Nanobody substitutions against HypA

The target is the hydrogenase maturation factor HypA from Thermoanaerobaculaceae.

Target sequence: MHETSIALEILKTSETVLAQHGGSRILRVKVAVGELSAVEPELLRYAWEAVTVGGPAEGSRLEVDFLPARQFCPTCGPVARAPGAWVPLCLSCGAPLLVEGGNELDLVQVEFEVDGEKP

Starting nanobody, numbered sequentially along the chain: EVQLAESGGGLVEPGGSLRLSCAASGRNVRIDEMGWGRQAPGKQRELVATISYGGSTDYVDSVKGRFTISRDNAKNTVYLQMNSLKPEDTAVYYCNALWDSGRGEALESWGQGTQVTVSS

Backbone model:
Amino acid sequence: MHETSIALEILKTSETVLAQHGGSRILRVKVAVGELSAVEPELLRYAWEAVTVGGPAEGSRLEVDFLPARQFCPTCGPVARAPGAWVPLCLSCGAPLLVEGGNELDLVQVEFEVDGEKP
Amino acid sequence: EVQLAESGGGLVEPGGSLRLSCAASGRNVRIDEMGWGRQAPGKQRELVATISYGGSTDYVDSVKGRFTISRDNAKNTVYLQMNSLKPEDTAVYYCNALWDSGRGEALESWGQGTQVTVSS
């Protein structure tokens, strides 16, 4: 599953952060996911629960920021659009529209437990 | 809670200089470590430089002697002075911050990045 592979990459990176700082347990992870990544946030959260079992991130929360792609006309400027509504040509001048953003798959934050206050 | 805003990226010729800035907002927490990472196309993000709250610095070998990290604790702002830039330094540069929640928990955060391009 596409979301399972992505969840494993997020976990690997998050565990690296934990090790770099001598942390014991991951509590929360935030990622930014672009509209064009073809990732469903609910499926990603479900995959996260599965891939974290038995490890330092078990029981942690995955927060997903969904980032829409933007379309703009080189001549007319930004184009208003609803998520999922793609138009190849500018409605004002007919020029091909450009796309920015939407391919994000970024680890934004890792919250983790530190020092001797272990449960 | 902690937001990071980078600035100062751009296009520069080899041998040139740039100064990056990153401001962290989140006044209710102490930021223990601030730093910079970078990611070139097709490569993994690598840490470049870090600076502790007390001013202790660390650098990756490839930038030692060329880059200088500094911070202003009152403004929660970190800077990266990049001198003698090489084409190999071309990357998106990400600010990062490590802060303590005050409850035995810590948070590492990364900014959205600023593009640095070194081109002859």
């Amino acid at each position: 599953m596409h979301e399972t592979s992505i969840a494993l990459e997020i976990l690997k990176t998050s565990e690296t952060v934990l090790a770099q700082h001598g942390g014991s347990r991951i509590l929360r992870v935030k990622v930014a996911v672009g509209e064009l990544s073809a990732v469903e946030p609910e499926l990603l959260r479900y995959a996260w629960e599965a891939v974290t079992v038995g490890g330092p991130a078990e029981g942690s929360r995955l927060e997903v920021d969904f980032l829409p792609a933007r379309q703009f006309c080189p001549t007319c400027g930004p184009v208003a659009r609803a998520p999922g509504a793609w138009v190849p040509l500018c409605l004002s001048c007919g020029a091909p529209l450009l796309v920015e953003g939407g391919n994000e798959l970024d680890l934004v934050q890792v919250e983790f437990e530190v020092d001797g206050e272990k449960p | 809670e902690v937001q990071l805003a980078e600035s100062g990226g751009g296009l520069v010729e080899p041998g040139g200089s740039l100064r990056l800035s990153c401001a962290a907002s989140g006044r209710n927490v102490r930021i223990d470590e601030m730093g910079w990472g970078r990611q070139a196309p097709g490569k993994q993000r690598e840490l470049v430089a870090t600076i502790s709250y007390g001013g202790s610095t660390d650098y990756v070998d490839s930038v030692k002697g060329r880059f200088t990290i500094s911070r202003d604790n009152a403004k929660n702002t970190v800077y990266l002075q990049m001198n003698s830039l090489k084409p190999e330094d071309t990357a998106v540069y990400y600010c990062n911050a490590l802060w303590d929640s005050g409850r035995g928990e810590a948070l590492e955060s990364w900014g959205q990045g600023t593009q640095v391009t070194v081109s002859s």

All structures and changes in binding described here come from prediction, not from measurement.

Trial 1. D100W replaces an aspartate in the binder's CDR3 that has no steady contact with the target. The substitution is computed to be strongly unfavorable. The variant cannot be placed reliably on HypA, so there are no contacts to explain the result, and the starting sequence remains the working design.

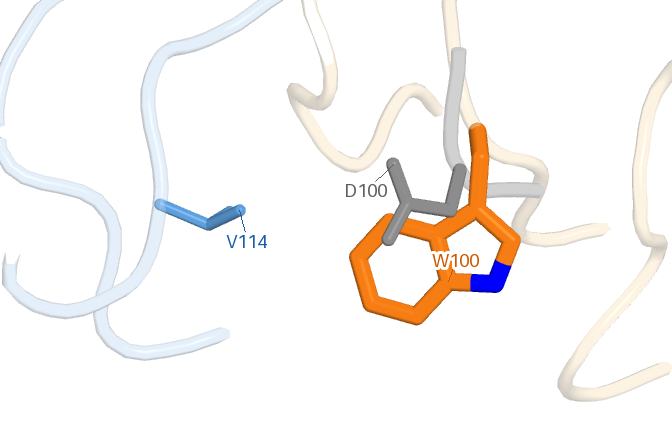
D100W overlaid on the earlier pose near target V114, with the old side chain gray, the new one orange and target residues blue. Each close-up shows one of several predicted models, with close polar atoms joined by dashes; some don't hold up in repeat predictions, and the text doesn't count them.

Trial 2. D100W is combined with R103K and E105Y, all in CDR3. D100 and R103 make no lasting target contact, while E105 lies against target L27 and close to the like charge of target E111. The calculation favors this set, and it becomes the working design. W100 packs against target V114, Y105 rests on target E111, and K103 stays free. Relief of charge repulsion may help. Since D100W alone was disfavored, the gain needs at least one of the other two substitutions.

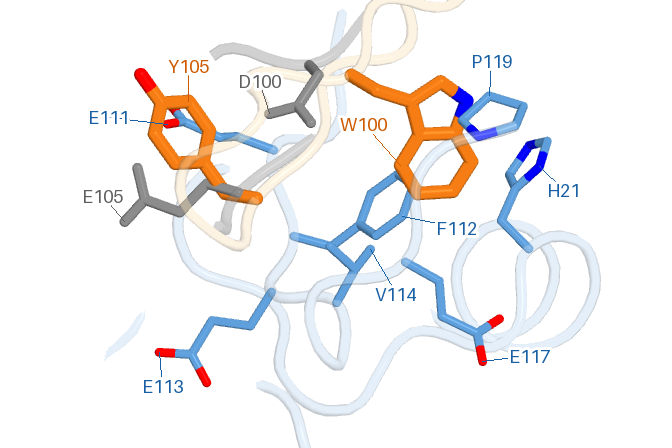
E105Y and D100W with target H21, E111, F112, E113, V114, E117 and P119.

Trial 3. Y105R and L107E put charges on two CDR3 residues that lie against target E111, with binder L107 also touching target Q109. The pair is heavily disfavored by the calculation and is dropped. No dependable binding mode emerges. A glutamate at 107 could be repelled by target E111, though its effect cannot be separated from the arginine's.

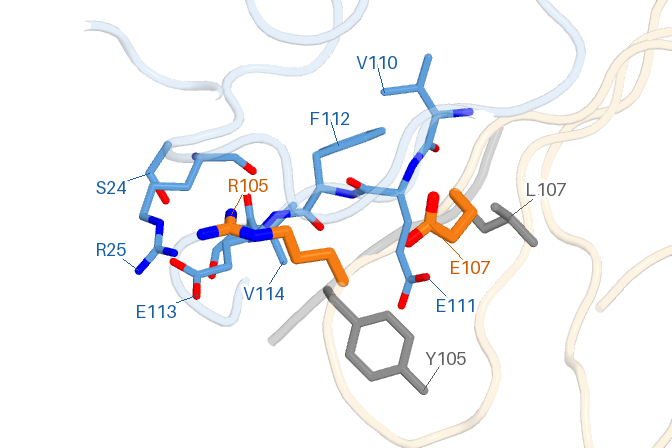
Y105R and L107E overlaid on the earlier pose, with target S24, R25 and V110 through V114.

Trial 4. A106T and E108A alter two residues whose backbones hydrogen-bond to a target strand. Binder A106 pairs with target F112 and touches its side chain; binder E108 pairs with target V110, contacts V17 and hydrogen-bonds to H21. The result is computed to be very unfavorable, and neither is kept. The model gives no trustworthy placement, perhaps because alanine leaves the target helix uncovered or threonine puts a hydroxyl beside a nonpolar ring.

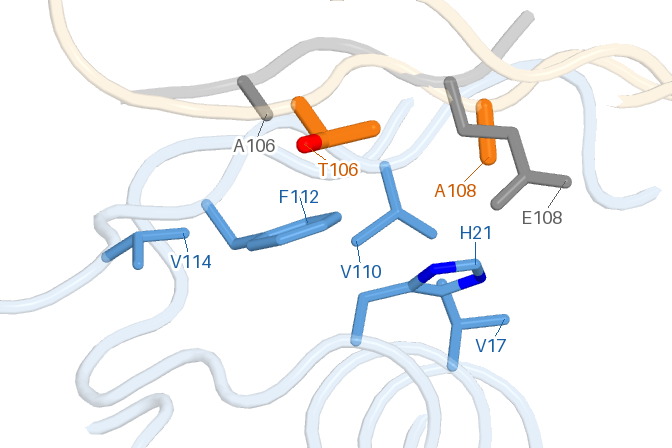
E108A and A106T with target V17, H21, V110, F112 and V114.

Trial 5. G102D, L107P and E108D are made together in CDR3. G102 has no regular target contact, binder L107 lies over target Q109 and E111, and E108 reaches target V17, H21 and V110. The calculation strongly disfavors the set, which is discarded. The complex is too uncertain to inspect. Proline could distort the paired backbone and aspartate may fall short of the helix, but neither effect is isolated.

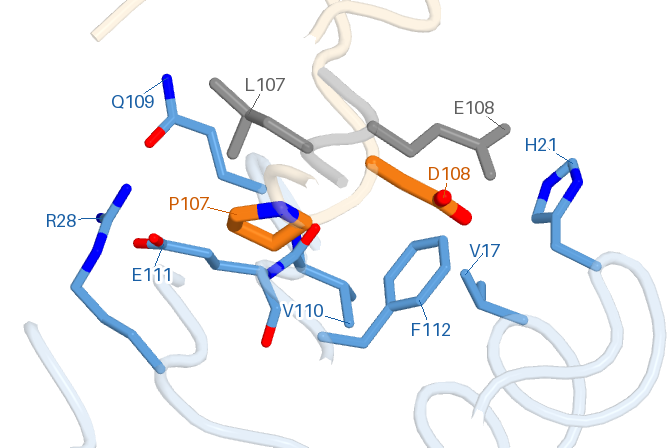
E108D and L107P overlaid on the earlier pose, with target V17, H21, R28 and Q109 through F112.

Trial 6. R30K changes a CDR1 residue with no steady target contact, while G104T and A106Y change CDR3 residues that pair through the backbone with target V114 and F112, respectively. This combination is computed to be highly unfavorable and is not retained. The binder shifts: T104 and Y106 both hydrogen-bond to target E111, Y105 takes over the pairing with target F112, and binder L107 loses target Q109 and E111. K30 remains out of contact. The loop appears to slip out of register, possibly because tyrosine is too large for the site at 106.

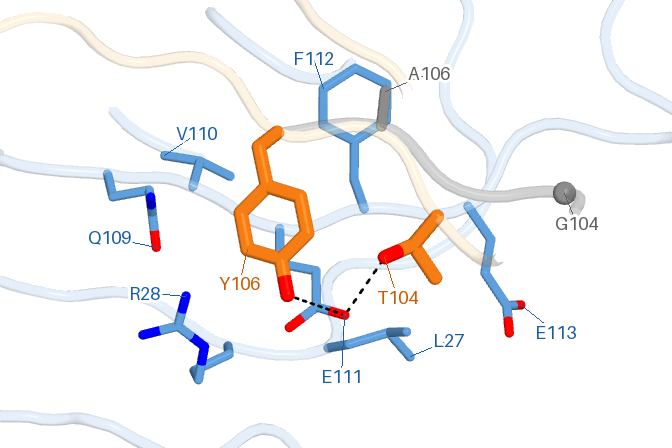
A106Y and G104T with target L27, R28 and Q109 through E113.

Trial 7. R30I changes the same non-contacting CDR1 position, and L98N replaces a CDR3 leucine that sits against target H21 and F112. The calculation disfavors the pair by a wide margin, so the working design stands. No reliable pose is found. Swapping a nonpolar side chain for an amide between two rings is a plausible cause, although R30I may contribute.

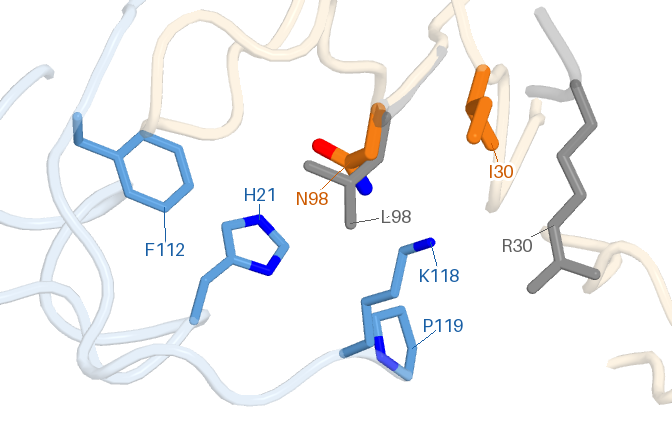
R30I and L98N overlaid on the earlier pose, with target H21, F112, K118 and P119.

Trial 8. S109D replaces the CDR3 serine that hydrogen-bonds to target Q109. On its own it is computed to be strongly unfavorable, and serine stays. The variant has no well-defined position on the target. A small neutral side chain may suit this spot better than a carboxylate, which is costly to strip of water and adds negative charge against an acidic target.

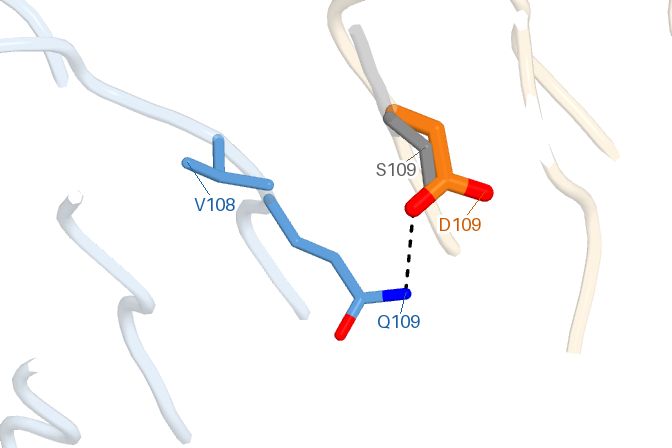
S109D with target V108 and Q109.

Trial 9. A106S adds a hydroxyl to the binder alanine that pairs with and touches target F112. Small as it is, the substitution is sharply disfavored by the calculation and is left out. The model no longer settles on a complex. With nothing else changed, this suggests that the site beside the phenylalanine ring needs a nonpolar partner.

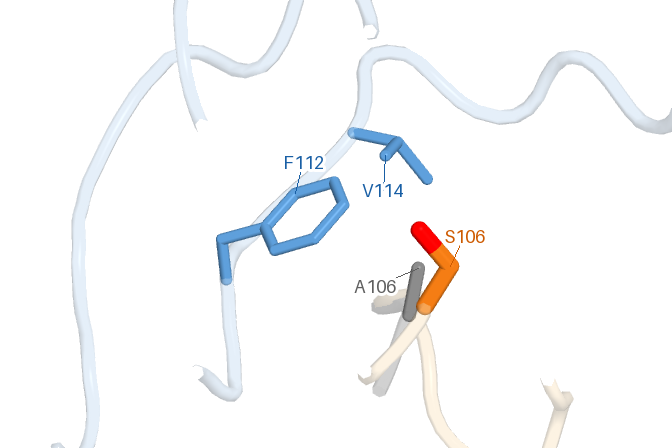
A106S overlaid on the earlier pose, with target F112 and V114.

Trial 10. G104R, A106T and E108R change three binder residues paired through the backbone with target V114, F112 and V110, respectively; E108 also contacts target V17 and H21. The set is computed to be very unfavorable and is not carried forward. Its placement is uncertain, and no single substitution can be blamed, though it again puts a hydroxyl at 106.

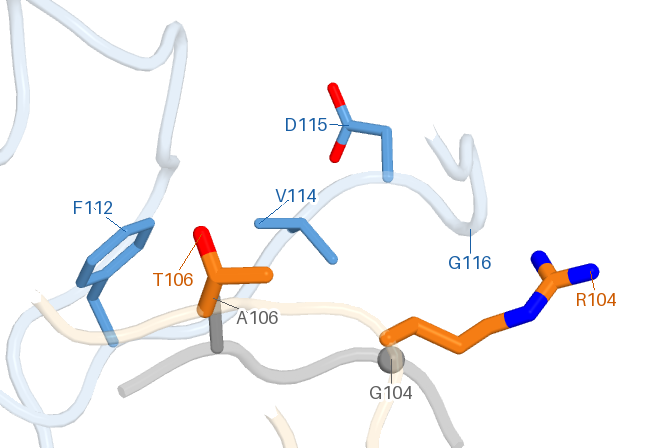
G104R and A106T overlaid on the earlier pose, with target F112, V114, D115 and G116.

Trial 11. E108F replaces the binder glutamate that touches target V17, hydrogen-bonds to H21 and pairs with V110. The calculation favors it, and it joins the working design. F108 keeps the backbone bond and packs against both V17 and H21, while binder framework residues L47 and W110 gain contacts with target Q20 and T13, respectively. Covering this face of the helix with a ring seems to be worth more than the lost side-chain hydrogen bond.

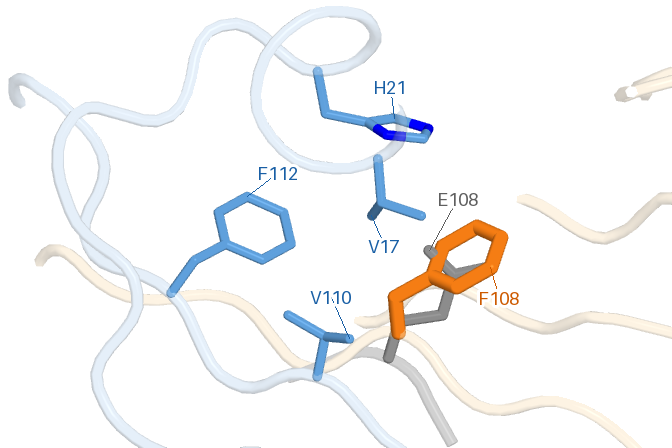
E108F with target V17, H21, V110 and F112.

Trial 12. G104R and A106L enlarge two small CDR3 residues. G104 offers only a backbone bond to target V114, and A106 pairs with and touches target F112. Together they are computed to be favorable, and both enter the working design. The backbone bonds persist, R104 forms a salt bridge with target E113 and lies against E117, and L106 contacts both target F112 and V114. Binder W100 and K103 also reach target E117, and S101 hydrogen-bonds to target E111. Charge pairing and fuller nonpolar packing may each contribute, but the trial does not separate them.

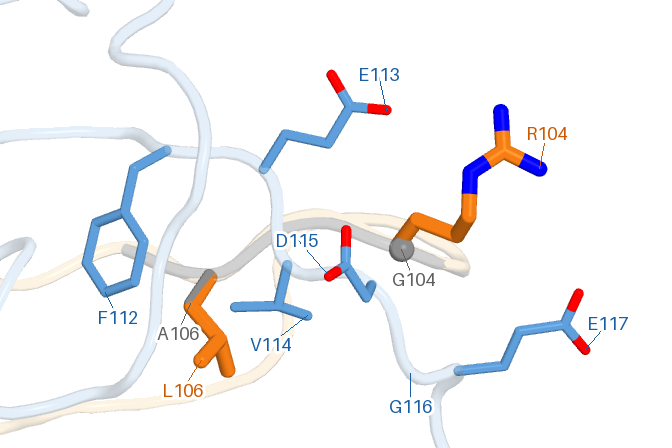
A106L and G104R with target F112 through E117.

Trial 13. L106F puts a ring in place of the binder leucine packed against target F112 and V114. It is strongly disfavored by the calculation, so leucine remains. F106 keeps the same partners, but binder W100 loses target E117 and P119, and S101 loses its hydrogen bond to target E111. The bulkier side chain probably displaces the neighboring part of CDR3.

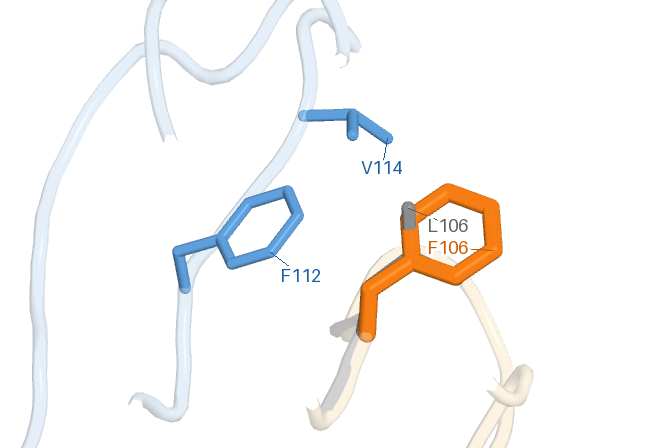
L106F with target F112 and V114.

Trial 14. L106F is paired with F108Y. Binder L106 contacts target F112 and V114, and F108 covers target V17 and H21. The pair is computed to be unfavorable and is set aside. Both new rings keep these contacts and binder R104 gains packing with target V114, but W100 comes away from target V114, E117 and P119. Crowding at 106 is again plausible. The setback is smaller than with L106F alone, so tyrosine at 108 shows no sign of adding harm.

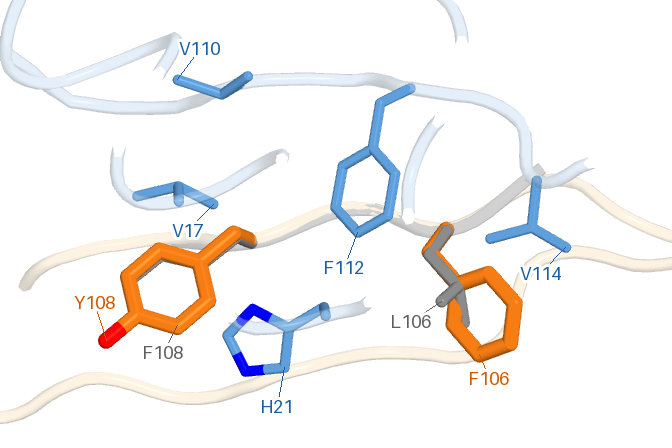
F108Y and L106F with target V17, H21, V110, F112 and V114.

Trial 15. K103L and L107F are tried together. Binder K103 lies against target E117 and makes a backbone bond to K118, while binder L107 rests on target Q109 and E111. The calculation disfavors them, and the working design is unchanged. L103 keeps the backbone bond but loses E117; F107 keeps both partners, yet binder S101 no longer hydrogen-bonds to target E111. Either the missing positive charge near E117 or the added bulk near E111 could be responsible.

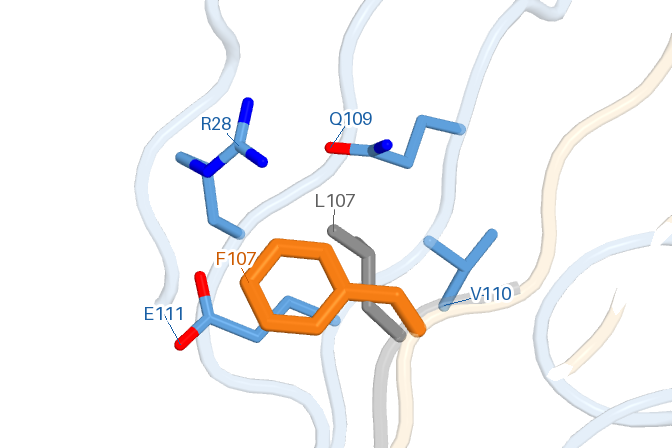
L107F with target R28, Q109, V110 and E111.

Trial 16. Y105E, L106P and S109L change three contacting CDR3 residues. Y105 touches target L27 and E113, L106 touches target F112 and V114, and S109 hydrogen-bonds to target Q109. The computed effect is highly unfavorable, and none is kept. E105 brings back the like charge near target E111, P106 retains the leucine's contacts, and L109 trades the hydrogen bond for packing on target V108. Binder D32 gains a salt bridge with target K118, but R104 loses its bridge to target E113 and K103 leaves target E117. Poorer charge matching is one likely contributor.

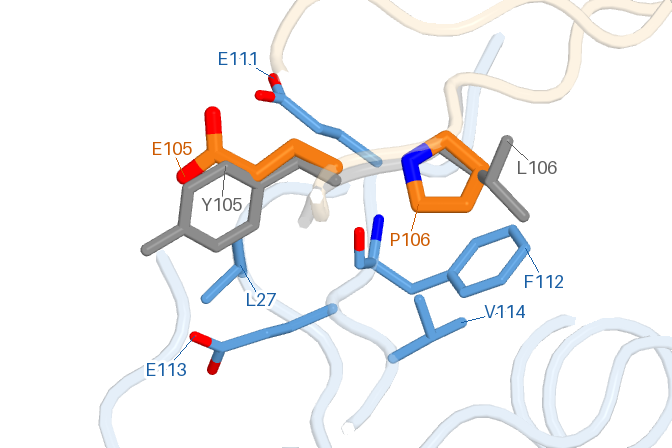
L106P and Y105E with target L27 and E111 through V114.

Trial 17. Y105H, L107W and S109P replace the binder residues that contact target L27 and E113, Q109 and E111, and Q109, respectively. The set is heavily disfavored by the calculation and is dropped. H105 adds a hydrogen bond to target E111, and W107 reaches target R28 and hydrogen-bonds to Q109. However, P109 only grazes target V108 and Q109, and binder K103 loses target E117. The new contacts may fail to offset losing the serine's hydrogen bond and placing proline in the paired stretch.

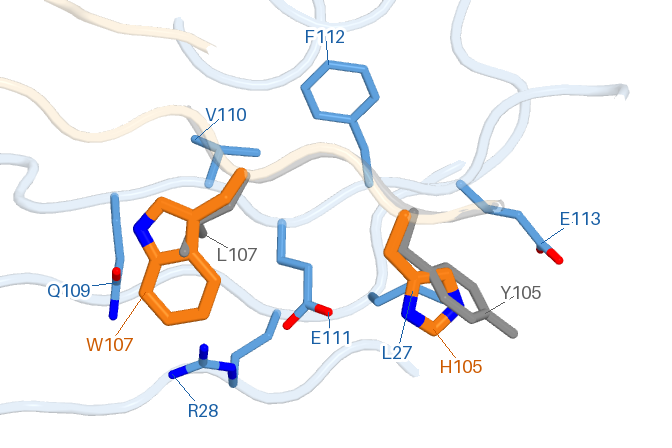
L107W and Y105H with target L27, R28 and Q109 through E113.

Trial 18. Y105F removes the hydroxyl from the binder tyrosine lying against target L27 and E113. The substitution is computed to be roughly neutral, and tyrosine is retained. F105 touches the same two residues, which suggests that the ring supplies the useful contact.

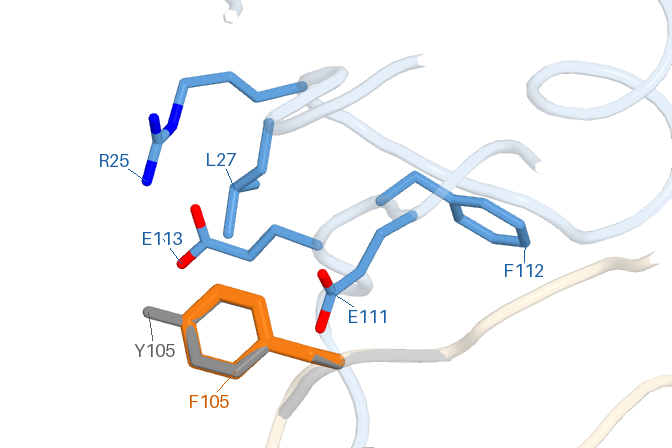
Y105F with target R25, L27, E111, F112 and E113.

The best design overall comes from trial 12 and carries D100W, R103K, G104R, E105Y, A106L and E108F. It is computed to be far more favorable than the start, with a confidently predicted interface.

Final sequence: EVQLAESGGGLVEPGGSLRLSCAASGRNVRIDEMGWGRQAPGKQRELVATISYGGSTDYVDSVKGRFTISRDNAKNTVYLQMNSLKPEDTAVYYCNALWWSGKRYLLFSWGQGTQVTVSS

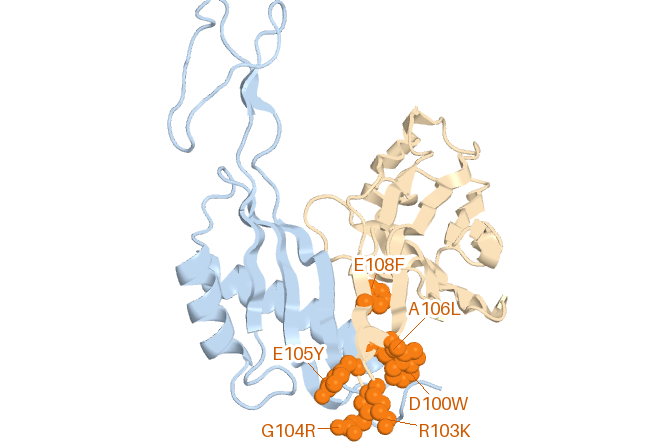
The whole final complex, with the target pale blue, the binder pale orange and side chains that differ from the start as orange spheres.

The predictions favor a binder that runs alongside HypA's strand, with the backbones of binder 104, 106, 108 and 110 hydrogen-bonded to target V114, F112, V110 and V108, respectively. On one face, they favor nonpolar side chains: phenylalanine at 108 against target V17 and H21, leucine at 106 against target F112 and V114, and the original L98 against target H21 and F112. Binder W110 covers target T13 and V17. W100 packs against the target loop from V114 to P119, though it is favored only alongside other substitutions.

Near the target's acidic E111, E113 and E117, the favored design has arginine at 104 and lysine at 103, with either tyrosine or phenylalanine at 105. It keeps leucine at 107 and serine at 109 beside target Q109.

The clearest things to avoid, by calculation, are serine or phenylalanine at binder 106 and aspartate at 109. Evidence from combined substitutions also argues against acidic residues near target E111, larger rings at binder 107, a polar residue at 98, and proline within the paired stretch.